Swaps in a minibinder against a Roadblock/LAMTOR2 domain-containing protein

Target sequence: MSNNSLFIRTKLGVANVFGGKTVLPSEDLLLILGARGNLIVAETGEEADALFKQVSKKMKPEKKKCFMLESGGWIHADTVGGAFISPKSGALLMTVINSDNLLAMFTPEEFSDLEGLRDAITEALLTYSEGNDLPMITWSDFK

Starting binder: QSLLDKKYPISIRVDADQEALIERLVEIFRNRFPEMIVYVEDKRDRSTGEPYKEVRAVPPDYFQ

Here is the predicted structure of the unmutated complex.
């Protein structure tokens, strides 16, 4: 039998999060995205906080393959399509492979050195693409 | 905030057959970002051609 299932209880019922690649917690919101950036889970409020703790214990990010976010969430490098600074908004956008959908947004209000951050993410992805562990980003270096 | 900021367009992909999840995400975005315009678009995967839904939240002046 396959062990490629990891079920959690949500407001909508039950969700299989085994395919979850990106976990994005924020204050009272939790999003879990699959390999194509496809939403698997969206929860808010106290349920999101409780669910994030459950998800963190059960899913265990592959630290060598994930950008570990300051929030405690993560983005699996295999799902990243690109990272660029939007000429329209000035924000650094990390996008899903083969699409314009977002995995992450890094704003100039939070990060004073978005060009440096983009370069660090780019170098990490290039290093990873050569078969190496994904380098860790020290986010505070760019604030 | 590393993903969701009300000053910037937000775009999340949902599989087309996940109607309840689409409705849930729209509800969450409207409650959390009441000043944004929240809507759903039909899209196709660039590499496979498969249809999917995109749930978007944009600032009120985004289209102007």
């Amino acid at each position: 039998m396959s062990n490629n299932s990891l079920f959690i209880r949500t407001k909508l019922g039950v969700a299989n999060v085994f395919g979850g690649k990106t976990v994005l917690p924020s204050e009272d919101l939790l999003l879990i995205l699959g390999a194509r950036g496809n939403l698997i889970v969206a929860e808010t409020g106290e349920e999101a906080d409780a669910l994030f703790k459950q998800v963190s214990k059960k899913m265990k990010p592959e630290k060598k393959k994930c950008f570990m976010l300051e929030s405690g969430g993560w983005i699996h490098a295999d799902t990243v399509g690109g990272a660029f600074i939007s000429p329209k908004s000035g924000a650094l956008l990390m996008t899903v492979i083969n699409s314009d959908n977002l995995l992450a947004m890094f704003t100039p209000e939070e990060f004073s050195d978005l060009e440096g951050l983009r370069d660090a993410i780019t170098e990490a992805l290039l290093t990873y693409s050569e078969g190496n562990d994904l380098p860790m980003i020290t986010w505070s270096d760019f604030k | 905030q590393s993903l969701l900021d009300k000053k910037y367009p937000i775009s999340i992909r949902v599989d087309a057959d996940q109607e309840a999840l689409i409705e849930r995400l729209v509800e969450i975005f409207r409650n959390r970002f009441p000043e944004m315009i929240v809507y759903v678009e039909d899209k196709r995967d660039r590499s496979t051609g498969e249809p999917y839904k995109e749930v978007r939240a944009v600032p009120p002046d985004y289209f102007q």

All structures and effects on binding described here were predicted by computation, and none was measured at the bench.

The first mutant combined p.Arg13Lys and p.Leu25Val. Binder Arg13, on the first strand, lay against target Asn38 and the like-charged Arg36, while helical Leu25 rested on target Leu39. Predicted affinity was essentially unchanged, and the starting design remained the incumbent. Lys13 hydrogen-bonded to the Arg36 backbone and kept the main-chain bond to Leu39, which Val25 also still reached. Both swaps apparently preserved what mattered.

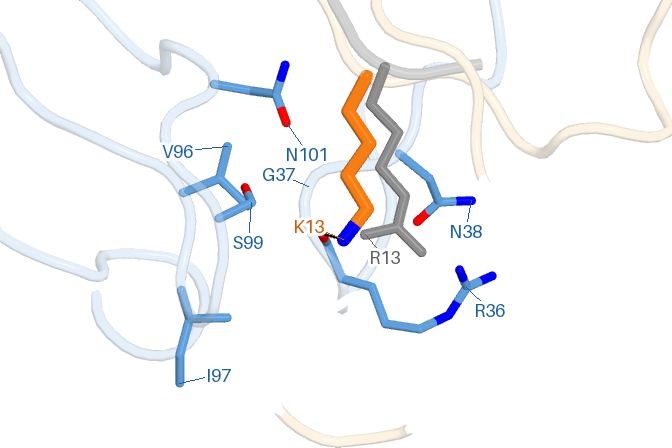
The p.Arg13Lys swap near target Arg36, Gly37 and Asn38, with the old side chain gray, the new one orange and target residues blue. The close-ups each come from a single predicted structure, whose polar contacts are dashed; only those that persist from model to model count as bonds in the text.

Next came p.Ser2Asp and p.Pro9Val in the binder's N-terminal loop. Ser2 shared a backbone hydrogen bond with target Met105, and Pro9 grazed target Leu102. The mutant scored far below the incumbent and could not be placed reliably on the target. A charge beside the backbone pairing, or the loss of proline's rigidity, may have unsettled the loop.

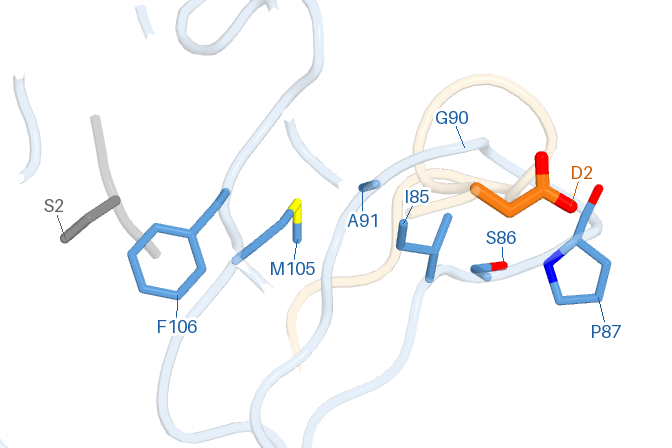
The p.Ser2Asp swap, overlaid on the earlier pose, near target Ala91, Met105 and Phe106.

The swaps p.Asp15Tyr and p.Ser47Lys replaced loop residues that only brushed target Asn38 and Asn98, respectively. This mutant scored level with the incumbent and was set aside. Tyr15 settled against Asn38, while Lys47 stayed at the fringe near target Arg36 and Asn98, suggesting that these peripheral sites had room to spare.

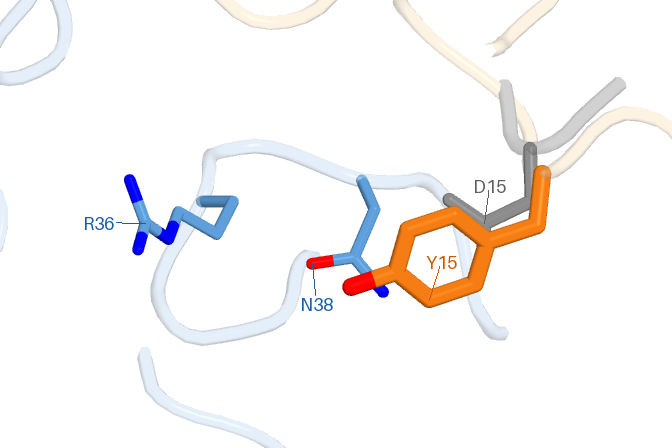
The p.Asp15Tyr swap beside target Arg36 and Asn38.

Aromatic rings entered with p.Ser2Phe and p.Ile12Tyr. Ser2 made the backbone bond to target Met105, and Ile12, on the first strand, touched target Leu39. The pair was expected to reduce affinity and was dropped. Phe2 leaned on Met105 without that bond, and Tyr12 spread across target Leu31, Leu33 and Leu39. The extra nonpolar contact may not have repaid the lost bond, or the tyrosine hydroxyl may have sat poorly among leucines.

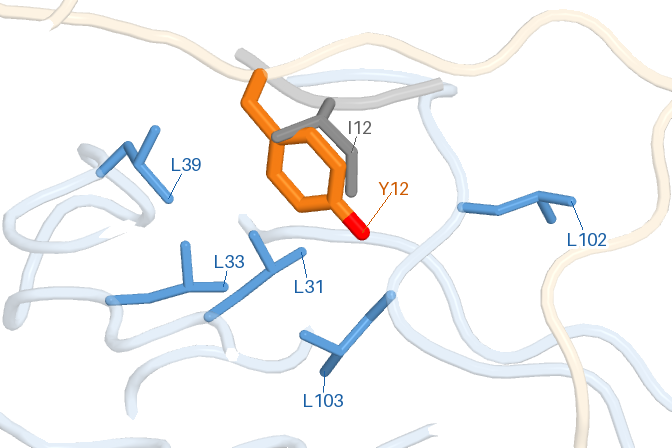
The p.Ile12Tyr swap among target Leu31, Leu33 and Leu39.

Another mutant carried p.Tyr8Gln and p.Asp15Glu, at loop positions in faint contact with target Ser89 and Asn38, respectively. It was predicted to bind far more weakly and was discarded. Gln8 hydrogen-bonded to Ser89 and met target Met105, while Glu15 remained marginal. These contacts did not explain the drop, although the lost ring may have helped shape the binder's loop.

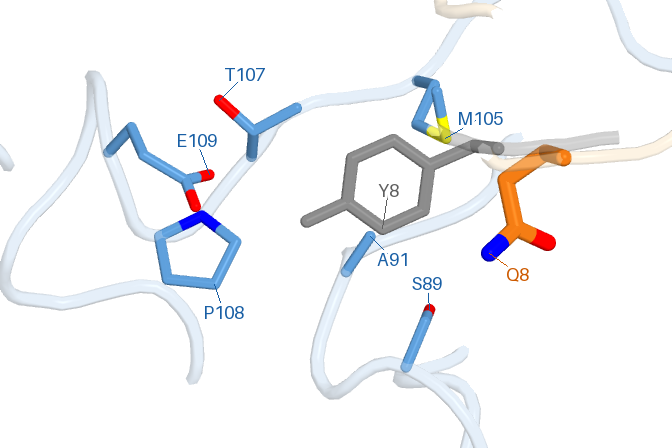
The p.Tyr8Gln swap near target Ser89, Met105, Pro108 and Glu109.

At the binder's N-terminus, p.Gln1Glu was paired with p.Leu4Met. Gln1 had skimmed target Ser26, Met105 and Glu110, and Leu4 lay on target Leu29. By the score the mutant was neither superior nor inferior, so the incumbent stood. Met4 kept the Leu29 contact. Glu1 hydrogen-bonded to target Glu70, Ser71 and Met105, but its charge lay near those of Glu70 and Glu110, which may have cancelled the benefit.

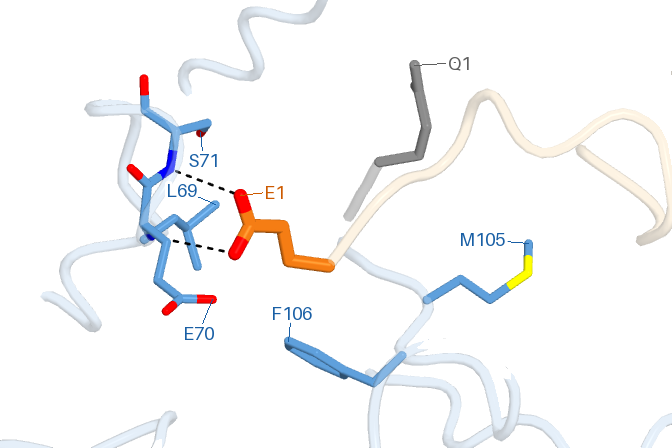
The p.Gln1Glu swap near target Glu70, Ser71 and Met105, with the old binder overlaid on the new pose.

Then p.Ile28Lys was tried with p.Ser47Tyr. Ile28, on the binder's helix, nestled against target Leu29, Ala42, Glu43 and Thr44, whereas Ser47 hardly reached target Asn98. Predicted affinity decreased sharply, no dependable binding mode emerged, and neither swap was kept. Putting a charge into a largely nonpolar contact seemed the likelier cause, though the tyrosine could not be excluded.

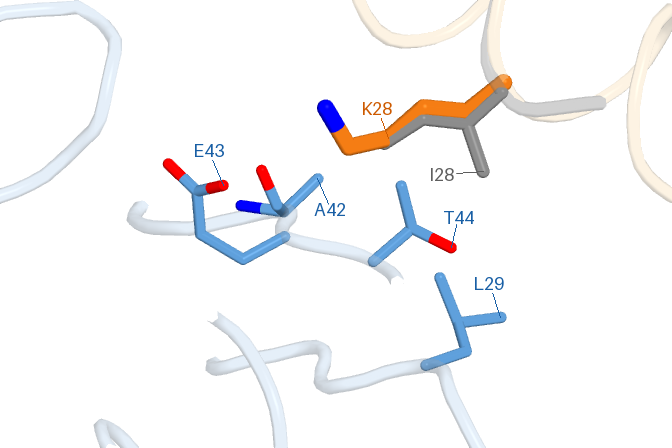
The p.Ile28Lys swap, overlaid on the earlier pose, facing target Leu29, Ala42, Glu43 and Thr44.

The swap p.Gln1Glu returned, now with p.Leu25Phe. Gln1 lay loosely by target Ser26, Met105 and Glu110, and Leu25 touched target Leu39. This mutant was far inferior by the score, with no trustworthy placement, and was dropped. Since Glu1 had been tolerated earlier, suspicion fell on the bulkier Phe25 or on the combination.

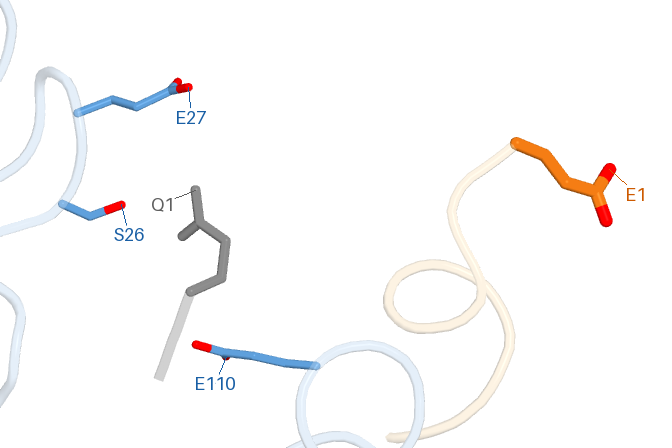
The p.Gln1Glu swap, overlaid on the earlier pose, near target Ser26, Glu27 and Glu110.

With p.Arg13Met and p.Asp45Asn, the binder gave up charges near target Arg36. Arg13 had pressed against that residue and Asn38, while Asp45, on the second strand, only grazed Arg36. The mutant was predicted to bind about as tightly as the incumbent, which stayed. Met13 contacted target Gly37 and Asn38 and retained the backbone bond to Leu39, while Asn45 brushed target Asn98. The main chain at position 13 seemed to matter more than its charge.

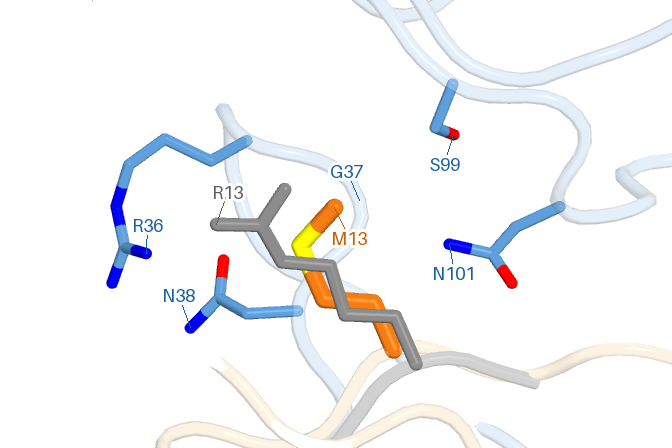
The p.Arg13Met swap beside target Arg36, Gly37 and Asn38.

The following mutant brought p.Leu3Ile and p.Asp5Ser to the N-terminal loop, where Leu3 touched target Leu31 and Asp5 lay against target Met105. It scored above the incumbent and took its place. Ile3 had no persistent partner and Ser5 only skimmed Met105, but binder Tyr8 now met target Pro108 and Glu109, and binder Arg13 reached target Asn101. The gain may have come from a reseated loop or from removing a charge beside methionine, and neither swap could be credited alone.

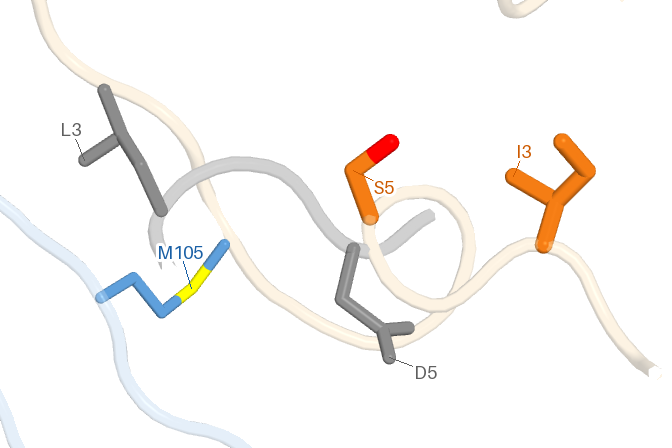
The p.Leu3Ile and p.Asp5Ser swaps with target Met105, the old binder overlaid on the new pose.

Onto that design went p.Arg24Leu and p.Ser47Ala. Helical Arg24 touched target Leu12, formed a salt bridge with Glu43 and hydrogen-bonded to Thr44, but sat near the like-charged Lys11. Ser47 was just within reach of target Asn98. Predicted affinity increased, and the mutant became the incumbent. Leu24 lay against Leu12 and target Ala42, binder Ala20 also met Leu12, and Ala47 rested on Asn98. Nonpolar packing and relief from repulsion plausibly outweighed the lost polar bonds.

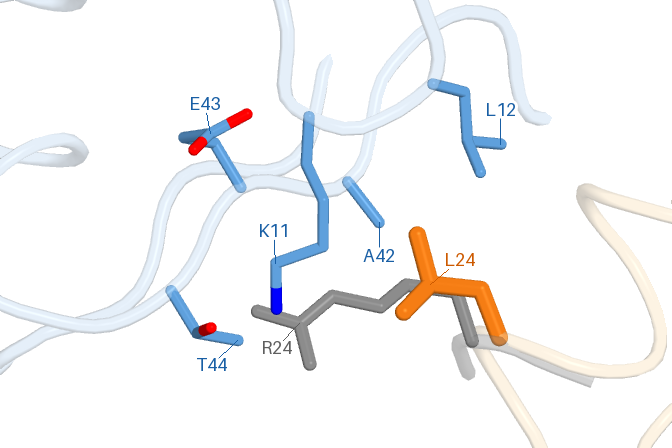
The p.Arg24Leu swap among target Lys11, Leu12, Ala42, Glu43 and Thr44.

Next, p.Leu25Phe was combined with the reversion p.Ala47Ser. Leu25 contacted target Leu39, and Ala47 contacted target Asn98. No real change in affinity was predicted, and the incumbent was retained. Phe25 reached target Leu31 as well as Leu39, but binder Leu24 lost target Ala42, binder Ile28 lost target Leu29, and Ser47 held Asn98 only loosely. The ring could evidently fit here, perhaps at its neighbors' expense.

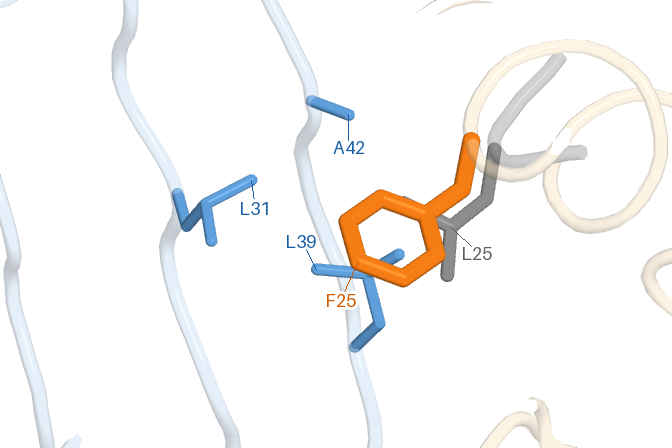
The p.Leu25Phe swap near target Leu31, Leu39 and Ala42.

Toward the binder's C-terminus came p.Glu54Gly and p.Tyr62Asp. Glu54, on the third strand, hydrogen-bonded to target Asn101, and Tyr62, in a loop, leaned on target Lys88. The mutant scored on a par with the incumbent and was not adopted. Both contacts faded, and binder Glu50 lost its salt bridge to target Arg36. Binder Ser11 picked up a hydrogen bond to Asn101, which may have compensated.

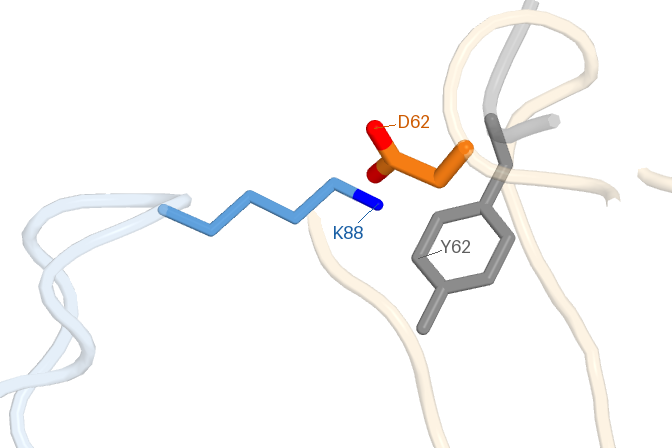
The p.Tyr62Asp swap beside target Lys88.

The swaps p.Ile12Thr and p.Ala20Met followed. Ile12 now only skirted target Leu31, Leu33 and Leu39, while helical Ala20 touched target Leu12. Predicted affinity held steady, leaving the incumbent in place. Thr12 contacted Leu39 and Met20 stayed on Leu12, so the longer side chain found no new partner, and threonine seemed an adequate stand-in for the similarly branched isoleucine.

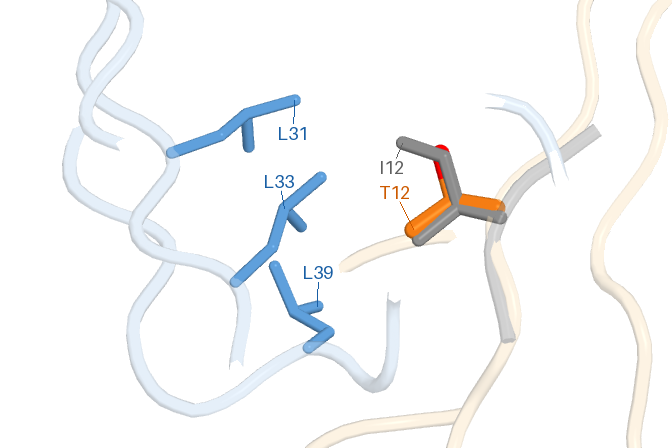
The p.Ile12Thr swap facing target Leu31, Leu33 and Leu39.

In another pairing, p.Leu25Phe joined p.Glu50Pro. Leu25 sat on target Leu39, and Glu50, on the third strand, formed a salt bridge with target Arg36. The swaps were expected to reduce affinity greatly, left the binding mode uncertain, and were discarded. This incumbent had already tolerated both Phe25 and loss of that bridge, so the likelier trouble was proline, which lacks a backbone amide hydrogen and can disrupt a strand.

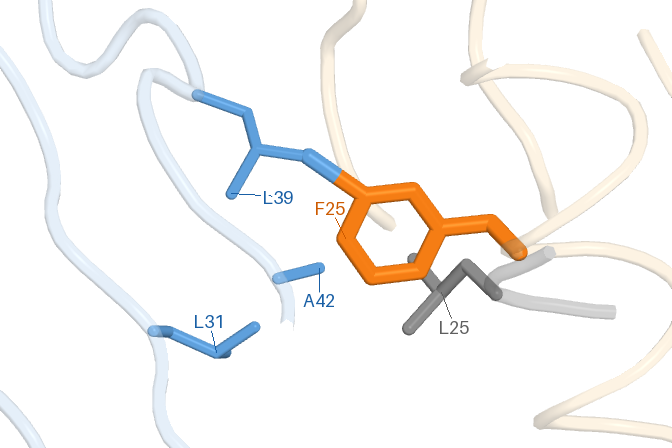
The p.Leu25Phe swap, overlaid on the earlier pose, near target Leu31, Leu39 and Ala42.

The swap p.Arg46Tyr came with p.Glu54Asp. Arg46, in a binder loop, lay along target Asn98 and Ser99 and formed a salt bridge with Asp100, while Glu54 hydrogen-bonded to target Asn101. The mutant was predicted to bind more tightly and became the incumbent. Tyr46 covered Asn98, Ser99 and Asp100, hydrogen-bonded to Asp100 and made a backbone bond with Asn98. Asp54 kept Asn101, to which binder Ser11 also bonded. A closer fit to this polar loop probably helped, although the swaps were not separated.

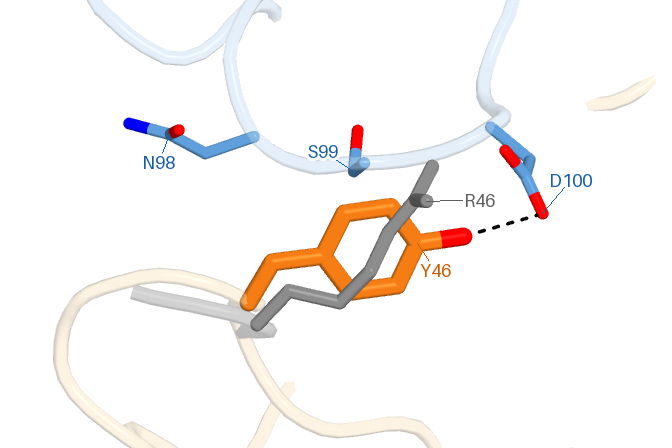
The p.Arg46Tyr swap against target Asn98, Ser99 and Asp100.

That mutant was the best overall, scoring far above the starting design with a confidently modelled interface. It carried p.Leu3Ile, p.Asp5Ser, p.Arg24Leu, p.Arg46Tyr, p.Ser47Ala and p.Glu54Asp.

Final binder: QSILSKKYPISIRVDADQEALIELLVEIFRNRFPEMIVYVEDKRDYATGEPYKDVRAVPPDYFQ

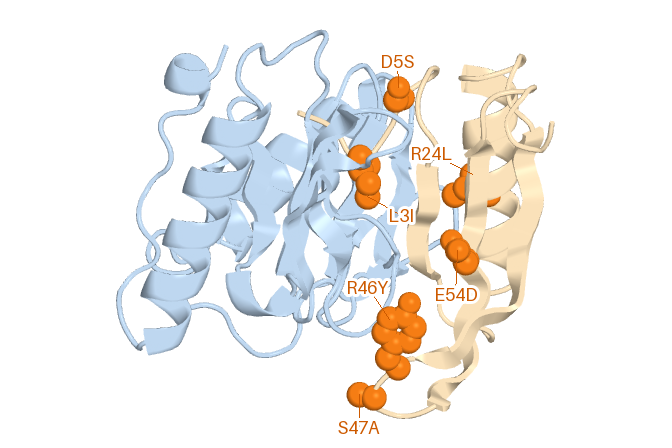
The whole final complex, with the target pale blue, the binder pale orange and side chains that differ from the start as orange spheres.

Overall, the predictions favored a binder anchored by backbone hydrogen bonds, from its Ser2, Ser11, Arg13 and Tyr46 to target Met105, Leu102, Leu39 and Asn98, respectively. They favored nonpolar side chains at binder positions 20, 21, 24, 25 and 28, covering target Leu12, Leu29, Leu39, Ile40 and Ala42. In the N-terminal loop, the preferred design had aliphatic residues at 3 and 4, small neutral ones at 2 and 5, and Tyr8 against target Pro108 and Glu109. The target's Asn98 to Asn101 loop was best matched by Tyr46 and hydrogen-bonding side chains at binder positions 11, 52 and 54, while position 13 accepted arginine, lysine or methionine.

The predictions argued against aspartate or phenylalanine at binder position 2, tyrosine at 12, lysine at 28 and proline at 50, and against replacing Tyr8 or Pro9, while phenylalanine at 25 brought no gain. Because every swap was tested with a partner, each of these cautions remained an inference.